# Shaping a nanobody against a bacterial carboxymuconolactone decarboxylase-like protein

An arginine stands out at this site, on a helix that also carries acidic and small nonpolar side chains, with a phenylalanine-bearing loop elsewhere in the binding surface. The target is a bacterial carboxymuconolactone decarboxylase-like domain-containing protein, and the binder is a 126-residue nanobody.

Target sequence: MREADDKVARGKERIEAMGKAFFVEALERNDAEMLKQMESLQDWAGRDGALLARIKTLMSLLGDAILGHAEGVRAIAQRARDQGATEQEIAETVRMAFLCAGLPGLVTGTHAFGK

Starting nanobody: QVQLVESGGGLVQAGGSLRLSCAASGRTSSIDVMGWFRQAPGKEREIVGAIFPKSGVTYYADSVRGRVTISRDYAQNTVYLQMNSLKPEDTAVYYCAALRLFFGSSESDPYWYQYWGQGTQVTVSS

Modelled complex:
Amino acid sequence: MREADDKVARGKERIEAMGKAFFVEALERNDAEMLKQMESLQDWAGRDGALLARIKTLMSLLGDAILGHAEGVRAIAQRARDQGATEQEIAETVRMAFLCAGLPGLVTGTHAFGK
Amino acid sequence: QVQLVESGGGLVQAGGSLRLSCAASGRTSSIDVMGWFRQAPGKEREIVGAIFPKSGVTYYADSVRGRVTISRDYAQNTVYLQMNSLKPEDTAVYYCAALRLFFGSSESDPYWYQYWGQGTQVTVSS
Repeated sequence: MREADDKVARGKERIEAMGKAFFVEALERNDAEMLKQMESLQDWAGRDGALLARIKTLMSLLGDAILGHAEGVRAIAQRARDQGATEQEIAETVRMAFLCAGLPGLVTGTHAFGK
Repeated sequence: QVQLVESGGGLVQAGGSLRLSCAASGRTSSIDVMGWFRQAPGKEREIVGAIFPKSGVTYYADSVRGRVTISRDYAQNTVYLQMNSLKPEDTAVYYCAALRLFFGSSESDPYWYQYWGQGTQVTVSS
């Protein structure tokens, strides 16, 4: 179960006071090394390698679809397009959401197509 | 580390227009989305709109659709918020924010934006 609404309300108040996201400030205060490593892992794992960054972004789209993150699907699909993903590549990724998670994965995955 | 500086706020008459700017510096190449948010006194911070700077694709909240335009100068790492037909209800502190997307995040949720400007006051008189 996601506690996003409660976290969003508390995060908004702290952003006003500090000019940073709640989780960034929390990590800076409580585990600054984790924040540094998170950014480093995103860079290292996300760059072109045996799989191009575009393909890794499509894999993240699939993950968001499987887990029901509809707004995440929309956002990461746009990142994939910015990396050169075609609409056909996005559509095939959404097909995989059906194969991986059935109708819930497909339904959430369709947010990749909408505005 | 990304630093964001807003400018362009001020007092304007209802029906008027205002352009806000947000200059980004630092590690800007990792940023996927620049967002504009606002917070009126006693209310929660809400999205106004967002832009994917690399492509120029934009998203707008329904409450401001048709009255605002977000644009960017990608080479200068700057985004703009043009606001037209301003209403007293638009009075708020306006914030620029930057988001590097990761699993589960989205441009519409302020919770995920990692970097924020200090805000600029916009006051719309009736």

All structures and binding effects here are model predictions, so experiments could show something different. Numbering runs sequentially along each chain and follows no antibody scheme. Each variant makes substitutions in the template, the best nanobody so far, and is compared with it.

## 1. What does S30R+E107L do?

Result: Predicted binding is essentially unchanged, so the template stays. In CDR1, Ser30 has no lasting contact, whereas Arg30 forms a salt bridge with target Asp43. In CDR3, Leu107 gives up Glu107's salt bridge with target Arg74 and rests against target Ala75. Binder Ser108 gains a backbone hydrogen bond to target Glu71, while packing on target Asp82 and Ile76 is lost. The gains and losses may cancel.

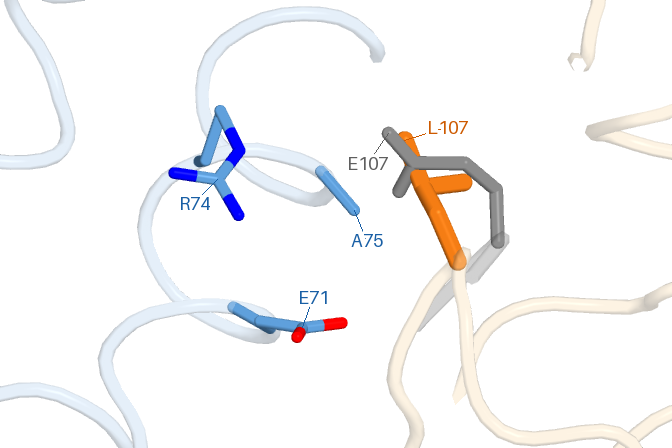
E107L beside target Glu71, Arg74 and Ala75, with the old side chain gray, the new one orange and target residues blue. Here and below, any dashes link polar atoms that lie close in one sampled model; the discussion ignores those that don't recur across predictions.

## 2. How does S30R+Y111F fare?

Result: Computed binding holds about level, and neither substitution is kept. Arg30 again pairs with target Asp43. In CDR3, Tyr111 lies against target Lys7, but Phe111, lacking the hydroxyl, only grazes target Ala21, Phe22 and Phe23.

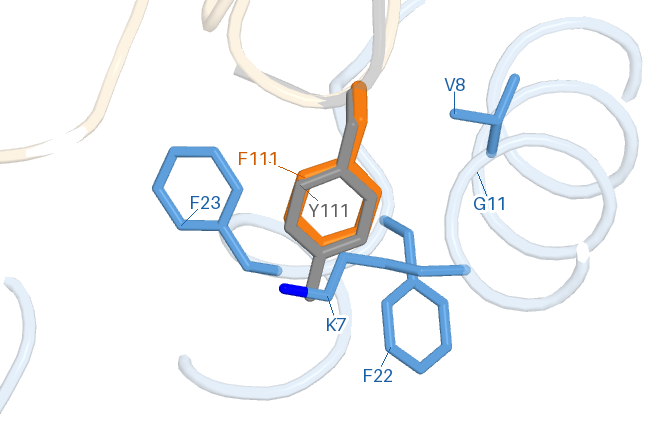
Y111F with target Lys7, Phe22 and Phe23.

## 3. What happens with L101R?

Result: The variant underperforms in silico by a wide margin and is discarded. Leu101 in CDR3 nestles against target Ala75, Ile76 and Arg79, with a backbone hydrogen bond to that arginine. The variant cannot be placed reliably. A likely reason is that this spot suits a nonpolar side chain, and a positive charge beside target Arg79 may add repulsion.

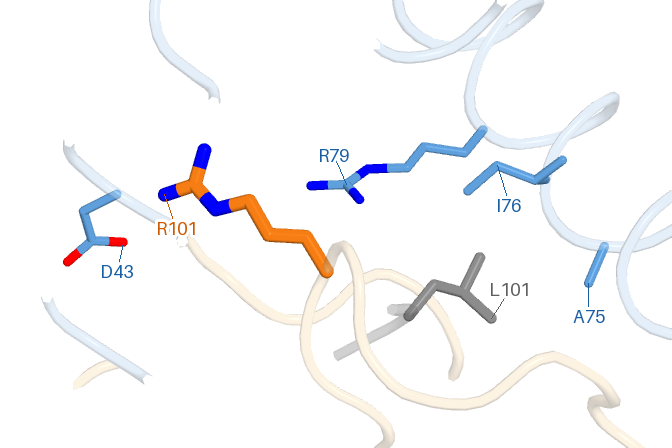
L101R laid onto the template's pose, near target Ala75, Ile76 and Arg79.

## 4. How does D32P+Y111M compare?

Result: The modelled interaction gets much weaker, and the template stands. Asp32 in CDR1 lies against target Arg79 and forms a salt bridge with it, which proline cannot do. Met111 also removes the ring that meets target Lys7. No trustworthy pose emerges, and either substitution could be responsible.

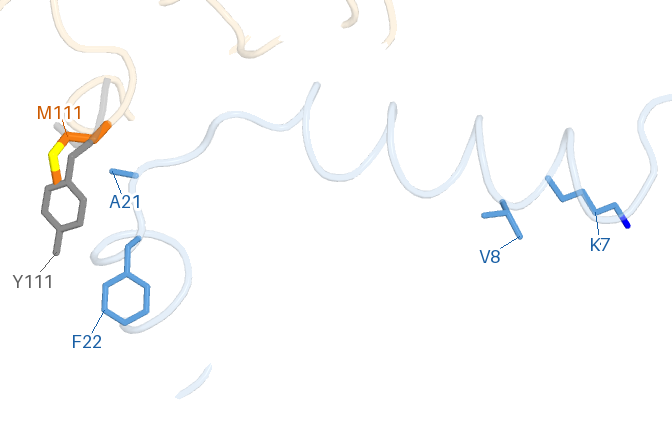
Y111M with target Lys7, Ala21 and Phe22.

## 5. What comes of S105V+S108E?

Result: Predicted binding hardly moves, so this CDR3 pair is set aside. Val105, like the serine, only skims target Gly72 and Ala75. Glu108 swaps Ser108's hydrogen bond to target Glu71 for a salt bridge with target Arg74, but its charge now sits near Glu71, perhaps offsetting the gain. Binder Trp112 takes over from Gln114 against target Phe23.

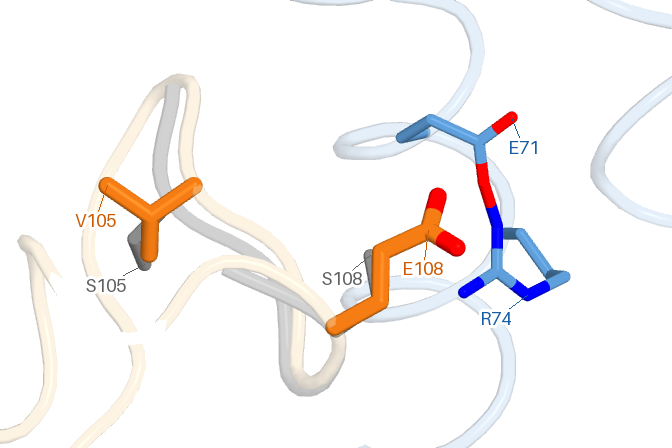
S108E and S105V, with target Glu71 and Arg74.

## 6. What is the effect of F52A+S105N?

Result: Computed binding goes down sharply, and the variant is dropped. Phe52 in CDR2 leans on target Gln78, while Ser105 is marginal to the interface. Losing the large ring is the more plausible cause, but the variant has no dependable pose and the asparagine cannot be ruled out.

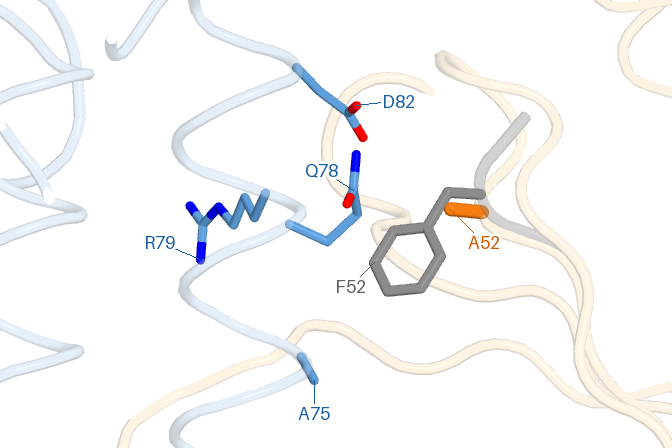
F52A with target Ala75, Gln78, Arg79 and Asp82.

## 7. Where does F103S+S108D lead?

Result: This variant outperforms in silico and becomes the template. In CDR3, Phe103 covers target Gly63, Asp64, Leu67 and His69, whereas Ser103 hydrogen-bonds to Asp64. A small hydroxyl may suit that carboxylate better than a bulky ring. Asp108 trades the hydrogen bond to target Glu71 for a salt bridge with target Arg74, still close to Glu71's like charge. Neither substitution can take the credit alone.

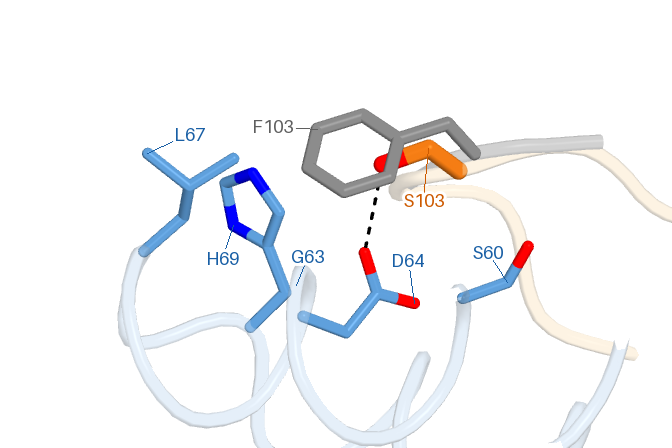
F103S with target Gly63, Asp64, Leu67 and His69.

## 8. What does S55R+G104A do?

Result: Predicted binding is far weaker, with no reliable pose, so the template is retained. Ser55 in CDR2 hydrogen-bonds to target Asp82, and the backbone of Gly104 in CDR3 to target Asp64. Arginine may be too large despite its complementary charge, or alanine may restrict a backbone shape that glycine allows.

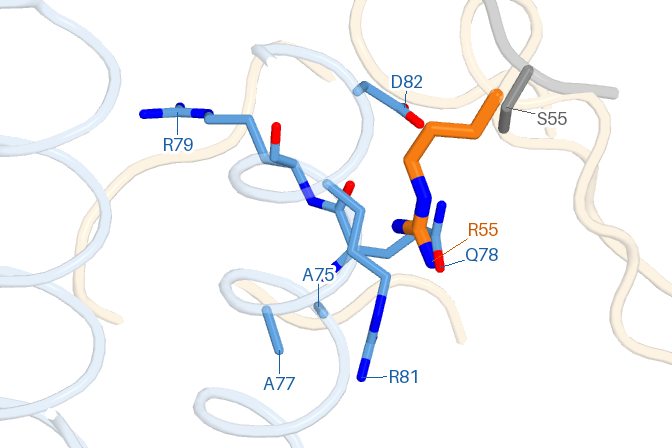
S55R laid onto the template's pose, near target Gln78, Arg79, Arg81 and Asp82.

## 9. How does S55N+F102L fare?

Result: Computed binding goes down steeply, and neither substitution carries forward. In the template, Ser55 bonds to target Asp82 and Phe102 in CDR3 rests on target Phe23. Asparagine changes the reach of the hydrogen-bonding group, and leucine removes a ring-to-ring contact. The variant's placement is too uncertain to show which matters.

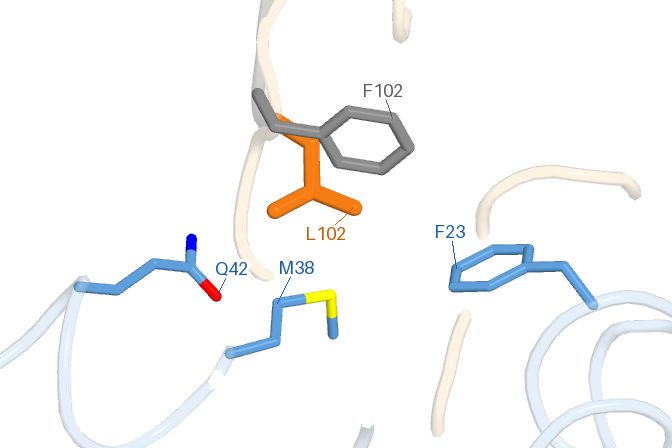
F102L with target Phe23, Met38 and Gln42.

## 10. What happens with S103F+Y111A?

Result: The modelled interaction gets weaker, so the template stays. Phe103 returns to target Gly63, Asp64 and Leu67 at the cost of serine's hydrogen bond to Asp64. Ala111, like the tyrosine in this template, only brushes target Ala21 and Phe23, and framework Arg45 leaves target Ile15. This fits a preference against bulk at position 103, though the alanine may contribute.

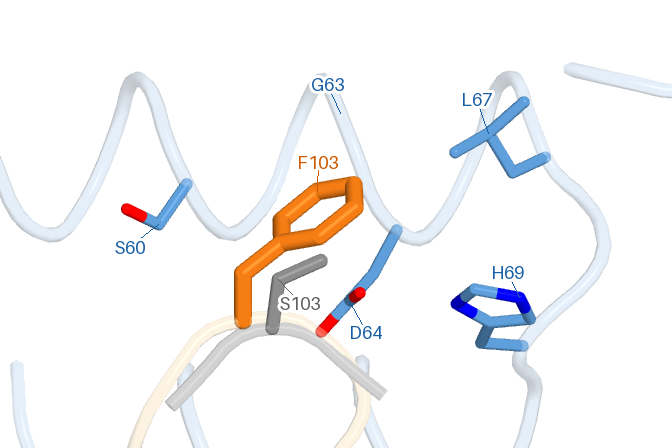
S103F with target Gly63, Asp64 and Leu67.

## 11. How does L101Q compare?

Result: It underperforms badly in silico and is rejected. Glutamine puts a neutral, polar amide where leucine meets target Ala75, Ile76 and Arg79, and no credible pose is found. Since arginine has a similar effect, the loss of nonpolar packing explains both variants better than charge alone.

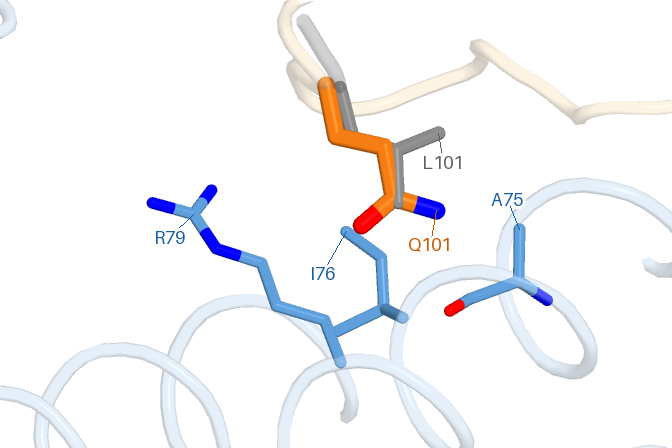
L101Q with target Ala75, Ile76 and Arg79.

## 12. What comes of S29F?

Result: Predicted binding is stronger, and S29F joins the template. Neither serine nor phenylalanine at this CDR1 position keeps a contact with the target. Elsewhere, binder Tyr111 settles onto target Phe23, while framework Arg45 and Trp116 lose packing on target Ile15, Gly19 and Lys20. The contacts do not explain the gain, which may be an indirect effect on loop shape.

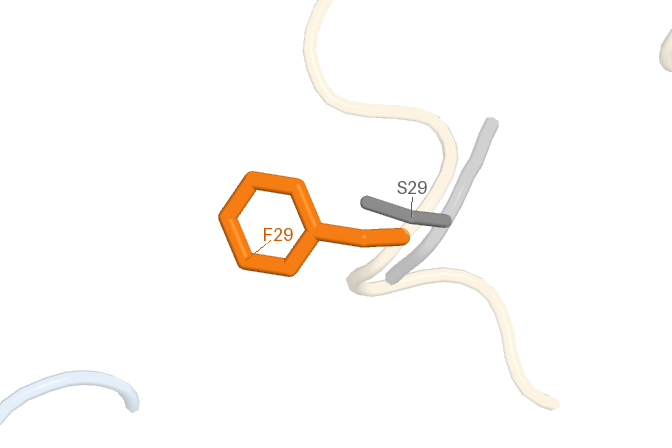
S29F, with no target residue close enough to be drawn.

## 13. What is the effect of Y59H?

Result: Computed binding stays about where it is, and Tyr59 remains. This CDR2 tyrosine has no persistent contact, and histidine only just reaches target Arg74. The position seems too peripheral for this exchange to matter.

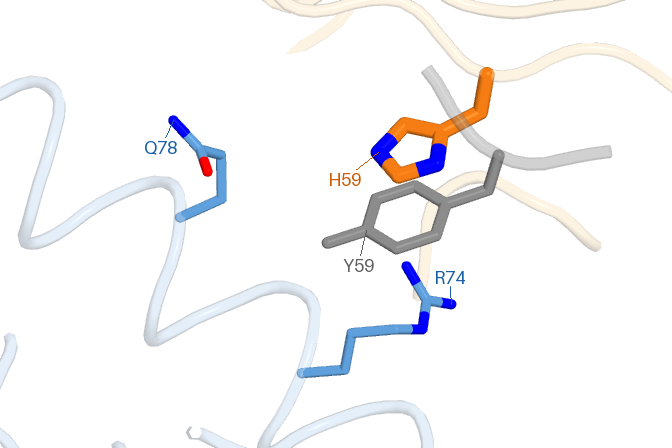
Y59H with target Arg74 and Gln78.

## 14. Where does S103V lead?

Result: The modelled interaction is about as strong as before, and the template keeps Ser103. Valine gives up the hydrogen bond to target Asp64 and packs against target Ser60. Binder Leu101 slips off target Ile76, and binder Arg100 nears the like charge of target Arg79. The serine's hydrogen bond thus appears replaceable, and compact size may matter more.

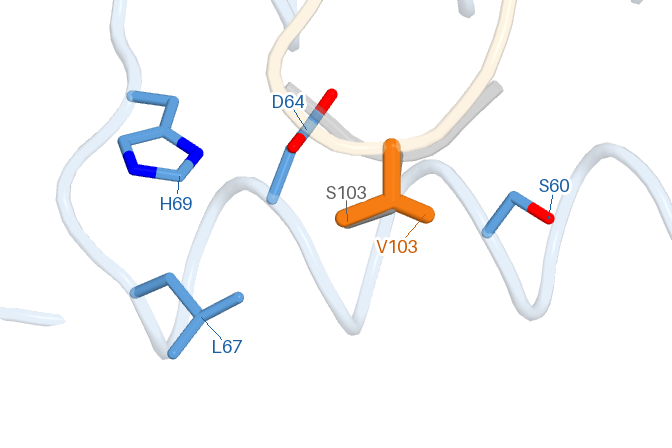
S103V with target Ser60, Asp64, Leu67 and His69.

## 15. What does S30R+Y111F do on this template?

Result: Computed binding goes up, and both substitutions are adopted. Where Ser30 has no stable contact, Arg30 lies along target Glu39 and forms salt bridges with it and target Asp43. Phe111 keeps tyrosine's packing on target Phe22 and Phe23 but not on Ala21, and binder Arg100 approaches target Arg79.

The same pair makes no difference in variant 2, where Arg30 pairs only with target Asp43 and Phe111 hardly meets the rings. The substitutions adopted since may position both better, though their separate shares are unknown.

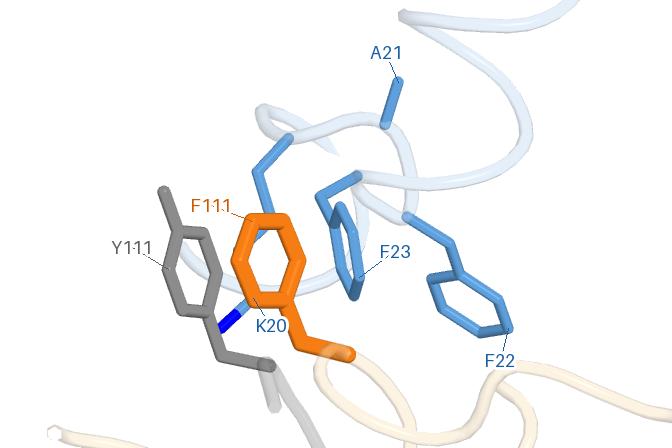
Y111F with target Ala21, Phe22 and Phe23.

## 16. How does S103N+P110Q fare?

Result: Predicted binding is much weaker, and the template is kept. Asn103 retains the hydrogen bond to target Asp64, packs against it and also bonds to the backbone of target Ser60. However, Pro110 in CDR3 rests on target Phe22, and Gln110 makes no lasting contact. The pose shifts, with binder Trp116 leaving target Phe22 and binder Arg30 no longer packing on target Glu39. Losing proline's rigidity and packing is a plausible cause, but it is not isolated.

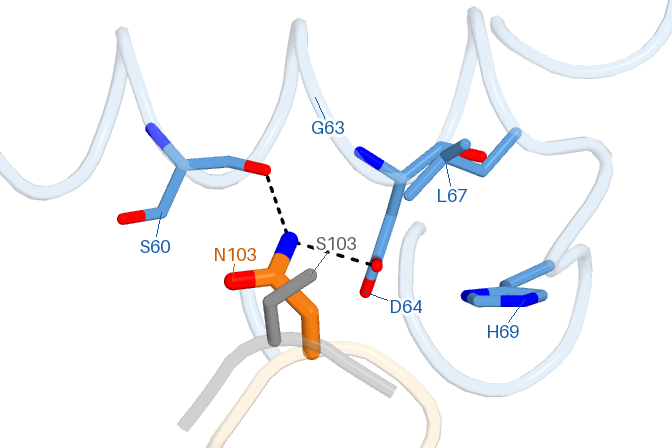
S103N with target Ser60, Asp64 and His69.

## 17. What happens with V57L+G104N?

Result: The modelled interaction gets far weaker, with no dependable pose, and the pair is discarded. Val57 in CDR2 sits against target Gln78, where leucine may crowd. Asparagine replaces the glycine whose backbone bonds to target Asp64. As with alanine, a side chain at position 104 may distort the loop, though each is accompanied by another substitution.

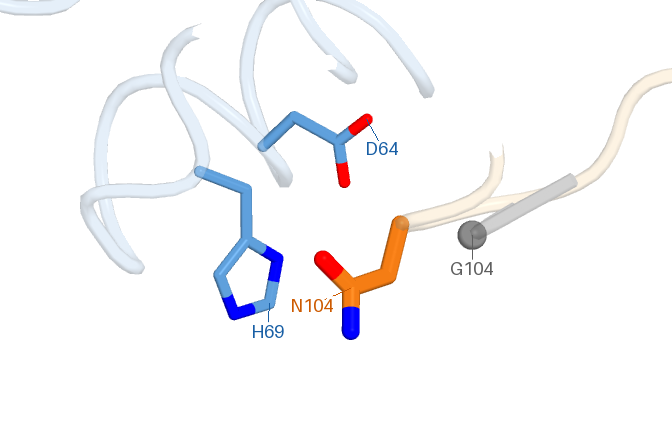
G104N with target Asp64 and His69.

## Which design comes out ahead?

Variant 15 is the overall best, carrying S29F+S30R+F103S+S108D+Y111F. Its predicted binding is far stronger than the starting nanobody's, with moderate confidence in the modelled interface.

Final nanobody: QVQLVESGGGLVQAGGSLRLSCAASGRTFRIDVMGWFRQAPGKEREIVGAIFPKSGVTYYADSVRGRVTISRDYAQNTVYLQMNSLKPEDTAVYYCAALRLFSGSSEDDPFWYQYWGQGTQVTVSS

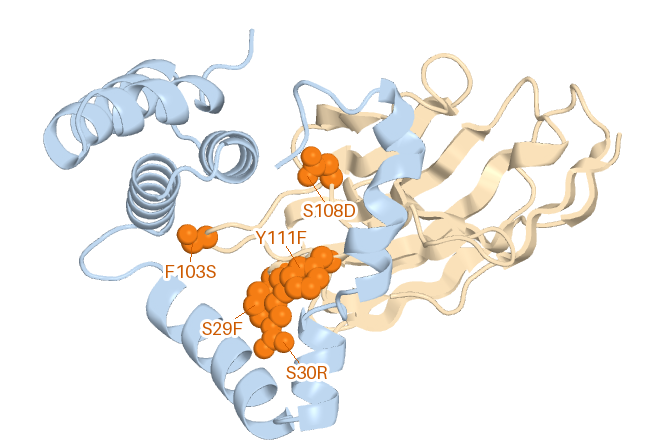
The whole final complex, with the target pale blue, the binder pale orange and the side chains that differ from the start as orange spheres.

## What does this target want from a binder?

The predictions most clearly favor nonpolar leucine at binder position 101, against target Ala75 and Arg79. They also favor ring-shaped side chains around target Phe22 and Phe23, supplied by binder Phe102, Pro110, Phe111 and Trp116. In CDR2, the favored arrangement has Phe52 and Val57 on target Gln78, with a small hydrogen-bonding Ser55 at target Asp82.

Charges are matched patch by patch. Binder Arg30 meets target Glu39 and Asp43, and binder Arg100 also pairs with Asp43. Binder Asp32 meets target Arg79, while binder Glu107 and Asp108 meet target Arg74. Near target Asp64, the predictions lean toward compact serine or valine at binder position 103, followed by glycine. They also favor Phe29 in CDR1, though it makes no steady contact.

The firmest thing to avoid is a polar or charged residue at binder position 101. Replacing binder Asp32, Phe52, Ser55, Val57, Phe102, Gly104 or Pro110 also looks risky, although that evidence comes only from paired substitutions. An added salt bridge does not guarantee stronger predicted binding, and substitutions that are neutral on one template may help on another.